Interviewer: The target is a bacterial two-component sensor kinase/response regulator.

Target sequence: MTVMAVDDNPANLKLIGALLEDMVQHVELCDSGHQAVERAKQMPFDLILMDIQMPDMDGIRACELIHQLPHQQQTPVIAVTAHAMAGQKEKLLGAGMSDYLAKPIEEERLHNCCCATSLAAVFPLAS

Starting minibinder: DPMLEMMIRMQENAFDYILARFKRVKRSGRGTKADVRRAKRDLMEAYRKLTALYMMRIFLRNQ

Designer: All the structures and binding outcomes here are computer predictions, not measurements.

Interviewer: Which direction does binding move with F15->Y + M55->Q in the binder?

Designer: Downward, in the prediction, so the start remains the parent, the best design so far. Binder F15, in helix 1, rests against target A11, K14 and L15. Tyrosine adds a hydrogen bond to the A11 backbone but loses L15. In helix 2, glutamine gives up binder M55's contact with target K103. The pose also shifts and the salt bridges rearrange, so neither change can take the blame alone.

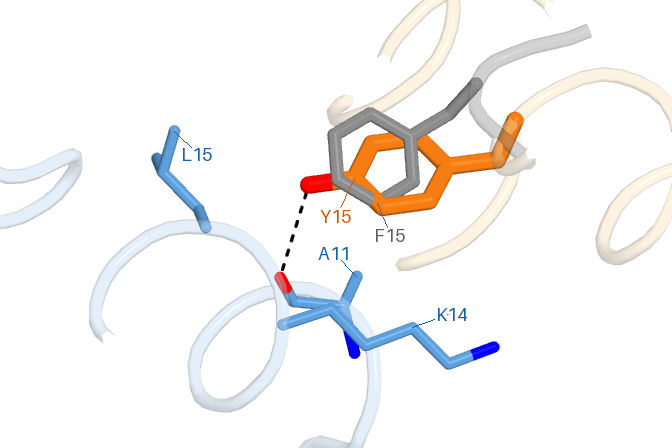
Binder F15->Y, with the old side chain gray, the new one orange, and target A11, K14 and L15 blue. These views use one predicted model apiece and draw its polar contacts as dashes; a bond that most other predictions lack is treated as absent in the text.

Interviewer: Is R27->K + L43->Y something I'd regret ordering?

Designer: Probably; predicted binding gets far worse. Binder R27 has no stable target contact, while L43, in helix 2, touches target L15. The variant cannot be placed reliably. I suspect tyrosine is too bulky for the leucine's space, though this step doesn't isolate it.

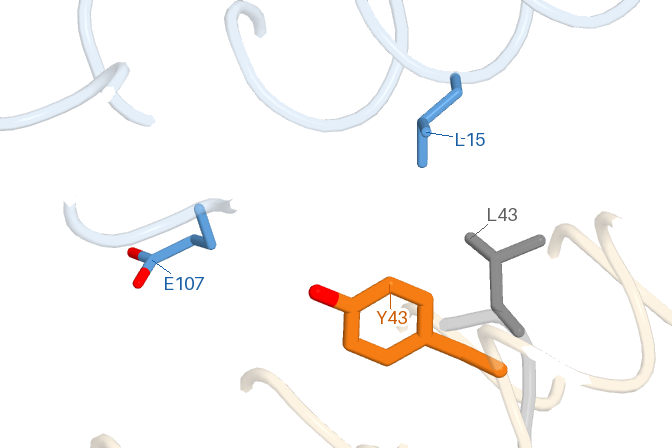
Binder L43->Y beside target L15 and E107.

Interviewer: Relative to the parent, would D16->E be expected to raise or lower binding?

Designer: Neither; it would likely stay about the same, and D16 is kept. Both acids form a salt bridge from helix 1 to target K14. The longer glutamate also leans on that lysine, while binder F15 loses touch with it. Either length seems acceptable.

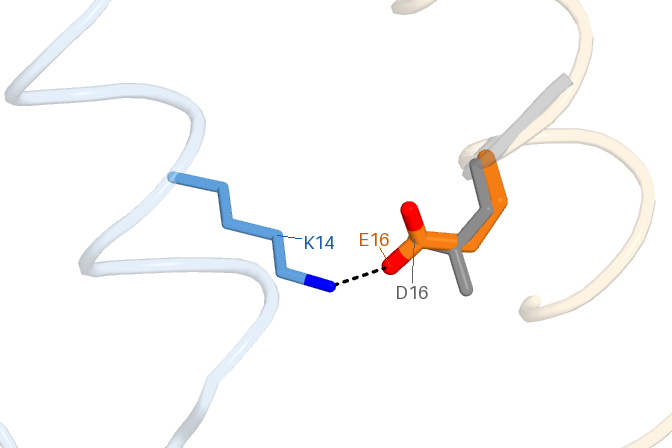
Binder D16->E beside target K14.

Interviewer: I wonder how F15->S + R48->E affects recognition of the target.

Designer: Predicted recognition suffers. Serine retains target L15 but loses A11 and K14. Reversing the charge of binder R48, in helix 2, trades a salt bridge with target E106 for contact with P104. Other contacts shift too, and binder Y47 loses its hydrogen bond to target N12. Either change could be responsible.

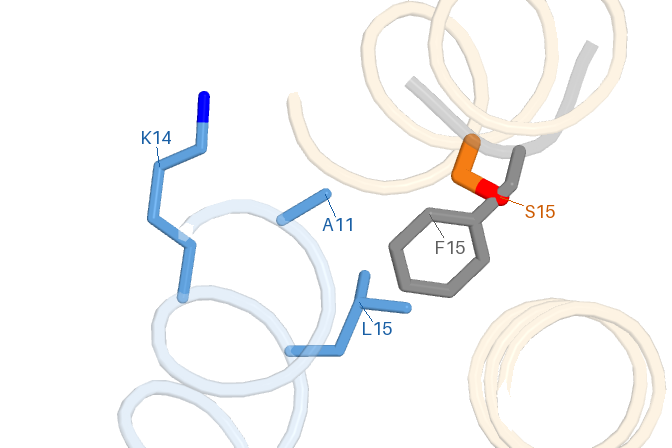
Binder F15->S with target A11, K14 and L15.

Interviewer: Does K23->R + A39->S weaken the interaction?

Designer: No, the modelled interaction is essentially unaffected, and the parent stays. Neither original residue holds a steady contact with the target, nor does the new serine in helix 2. Arginine reaches from helix 1 to form a salt bridge with target E21. Such pairs often gain little, because water already satisfies both charges.

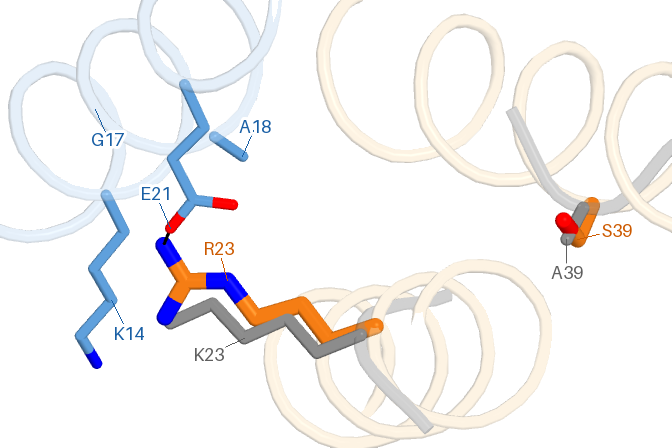
Binder K23->R + A39->S with target K14, G17, A18 and E21.

Interviewer: Can F15->V + K26->R out-bind the parent?

Designer: No, it is predicted to fall far short. In helix 1, arginine preserves binder K26's salt bridges to target E21 and D22 and adds a hydrogen bond to the A18 backbone. Valine loses all the phenylalanine's packing, and binder Y47's bond to target N12 goes too. The missing ring looks the likelier cause.

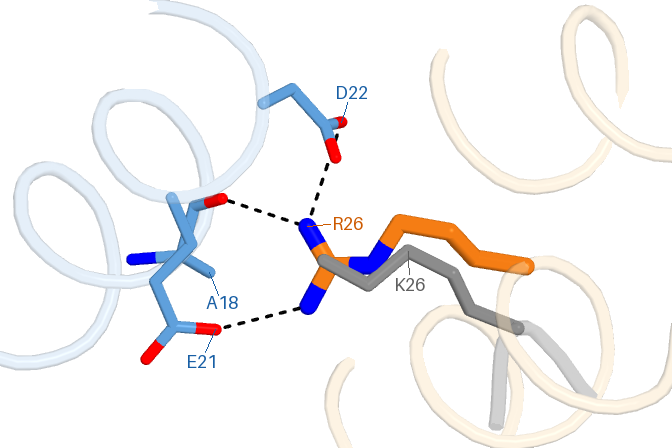
Binder K26->R with target A18, E21 and D22.

Interviewer: Which way does binding go with F15->I + R27->M?

Designer: Sharply downward, by the prediction, with no dependable pose to inspect. Since binder R27 has no regular partner in the parent, my inference is that branched isoleucine cannot replace a flat ring against target A11, K14 and L15, despite being hydrophobic.

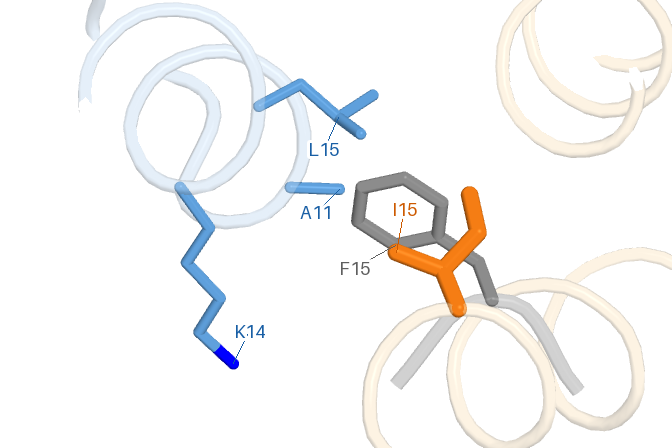
Binder F15->I with target A11, K14 and L15.

Interviewer: Would I regret ordering F15->I + Y47->F?

Designer: Probably; computed binding is far worse, and the pose is again uncertain. Binder Y47, in helix 2, nestles against target N12, L15, P104 and I105, hydrogen bonding to N12 and the I105 backbone. Phenylalanine lacks the hydroxyl for those bonds. But F15->I also appears in the previous step, so the hydroxyl's own worth is unresolved.

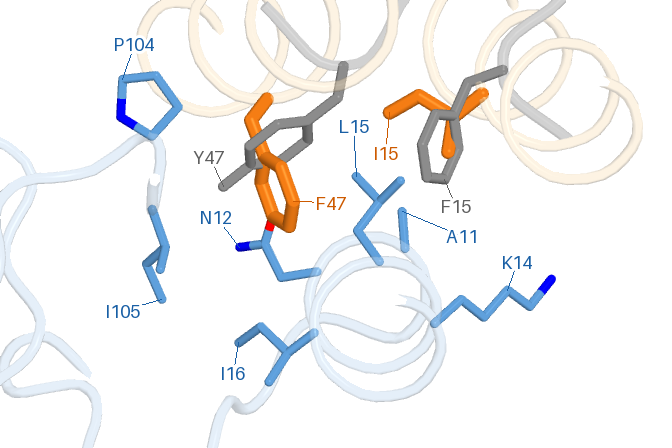
Binder F15->I + Y47->F with target A11, N12, K14, L15, I16, P104 and I105.

Interviewer: Should I expect L50->V to raise or lower binding?

Designer: Neither; expect about the same, so L50 stays. This helix 2 residue only grazes target A11, as does valine, so trimming it apparently sacrifices little.

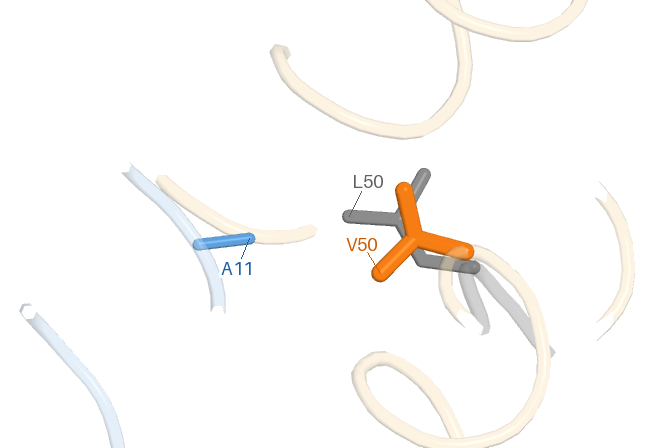
Binder L50->V beside target A11.

Interviewer: Help me understand what T51->H does to recognition.

Designer: Predicted recognition improves, and this becomes the parent. Binder T51, in helix 2, sits against target P104; histidine covers both P104 and K103, although binder Y47 loses its bond to the target's I105 backbone. A ring may suit the proline and the lysine's hydrocarbon stem better than a small side chain bearing a hydroxyl.

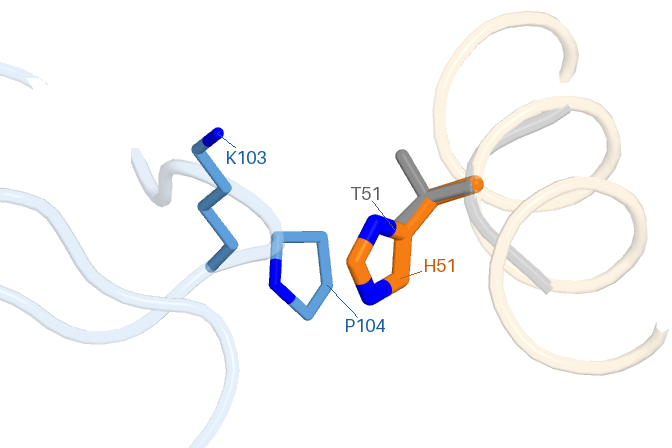
Binder T51->H with target K103 and P104.

Interviewer: Does G31->S + M56->R weaken the interaction?

Designer: No, the modelled interaction tightens, and both changes carry forward. Binder position 31 is in the loop and 56 in helix 2. Neither steadily touches the target before or after, so the contacts don't explain the gain.

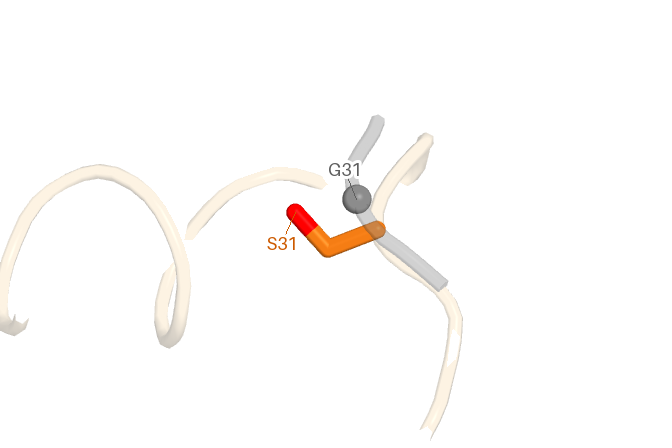
Binder G31->S, with no target residue near enough to draw.

Interviewer: Can F22->L + L50->F out-bind this parent?

Designer: No, its predicted binding falls far short. Binder F22, in helix 1, brushes target A18, and leucine loses even that. Phenylalanine at 50 turns a glancing contact with target A11 into fuller packing. The new ring may crowd the interface, or the lost one may support the binder's fold; this step can't separate them.

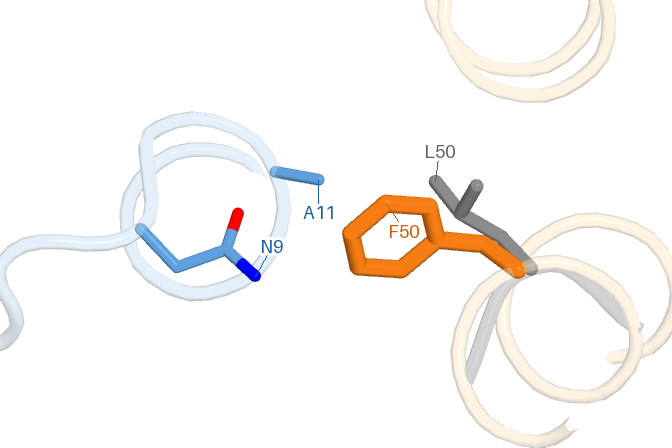
Binder L50->F with target N9 and A11.

Interviewer: Where does binding move with Y47->K + H51->Y?

Designer: Steeply downward in the prediction, leaving no trustworthy pose. Lysine would put a charge where binder Y47's ring meets target L15, P104 and I105, which is probably costly. Tyrosine at 51 might also fit poorly against target K103 and P104.

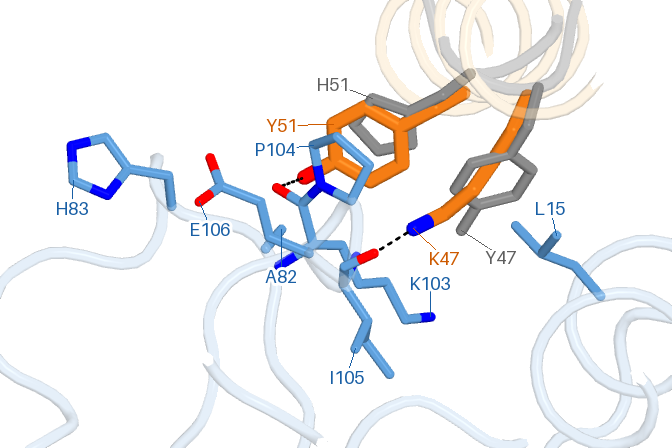
Binder Y47->K + H51->Y with target L15, A82, H83, K103, P104, I105 and E106.

Interviewer: Is H51->V an order I'd regret?

Designer: Not really; expected binding is about the same, and H51 stays. Valine keeps target P104 and loses K103. Meanwhile, binder Y47 regains its bond to the target's I105 backbone, and binder R48 settles against target P104. So reaching K103 from here isn't essential. Histidine and valine may each offer the proline a better surface than threonine does.

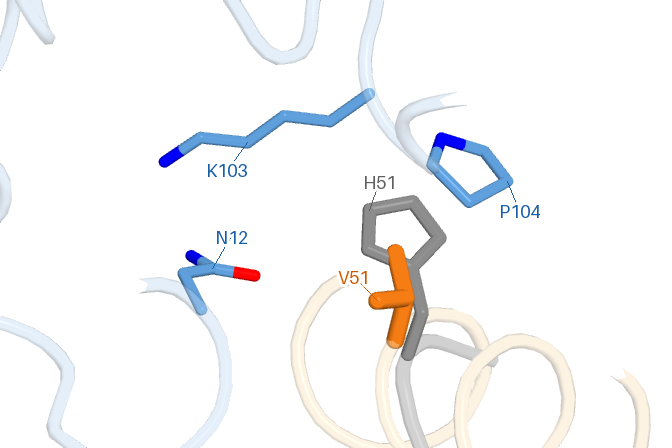
Binder H51->V with target N12, K103 and P104.

Interviewer: Would L19->W + Y47->R raise or lower binding relative to the parent?

Designer: Lower it greatly, the prediction says, and no reliable pose emerges. Binder L19, in helix 1, lies against target K14, where tryptophan may be too large. Arginine at 47, like lysine, swaps a ring for a charge on a largely nonpolar patch. That suggests a shared cause, though neither replacement appears alone.

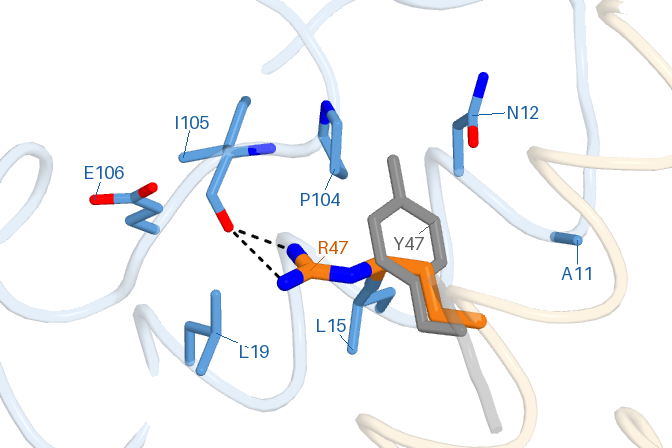
Binder Y47->R with target A11, N12, L15, L19, P104, I105 and E106.

Interviewer: I wonder what L19->V + K26->N means for recognition.

Designer: Recognition is predicted to improve, and both changes are kept. Valine only skims target K14 and A18, and asparagine gives up the salt bridges to target E21 and D22, just brushing D22. However, binder F22 and K23 now press against target A18, and binder Y47 recovers its bond to the target's I105 backbone, while binder M55 leaves target A82. Smaller side chains may let helix 1 sit closer, but neither change earns the credit alone.

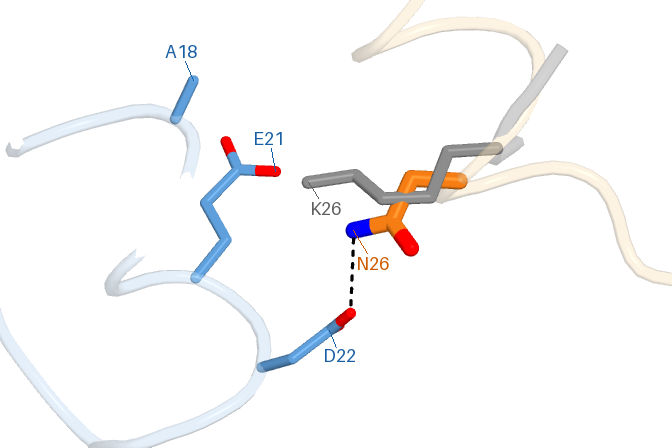
Binder K26->N with target A18, E21 and D22.

Interviewer: Which design is best overall?

Designer: That one, carrying L19->V + K26->N + G31->S + T51->H + M56->R. It is predicted to bind far better than the start, with a confidently modelled interface.

Final sequence: DPMLEMMIRMQENAFDYIVARFKRVNRSGRSTKADVRRAKRDLMEAYRKLHALYMRRIFLRNQ

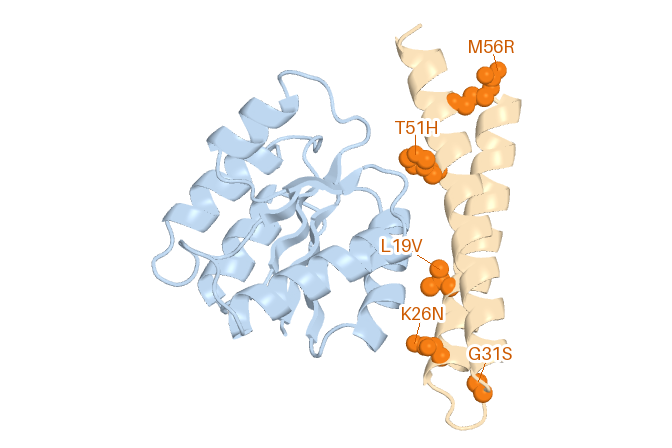
The final complex, with the target pale blue, the binder pale orange, and side chains that differ from the start as orange spheres.

Interviewer: What does this target want from a binder?

Designer: The predictions favor hydrophobic cover around target L15. That means phenylalanine at binder 15, leucine and methionine at 43 and 44, and tyrosine at 47, which also hydrogen bonds to target N12 and the I105 backbone. Histidine or valine at binder 51 suits target P104, while binder Y54 rests on target N9, and binder F22 and K23 on target A18.

Around that patch, either acid at binder 16 pairs with target K14. In the final design, binder K40 pairs with target E107 and binder R27 with target E21. More salt bridges don't necessarily improve predicted binding, and the smaller V19 and N26 are favored together, as are S31 and R56, which make no steady contact.

The predictions argue against replacing binder F15, putting a positive charge at 47, or adding aromatic bulk at 43 or 50, though each of those warnings rests on paired changes.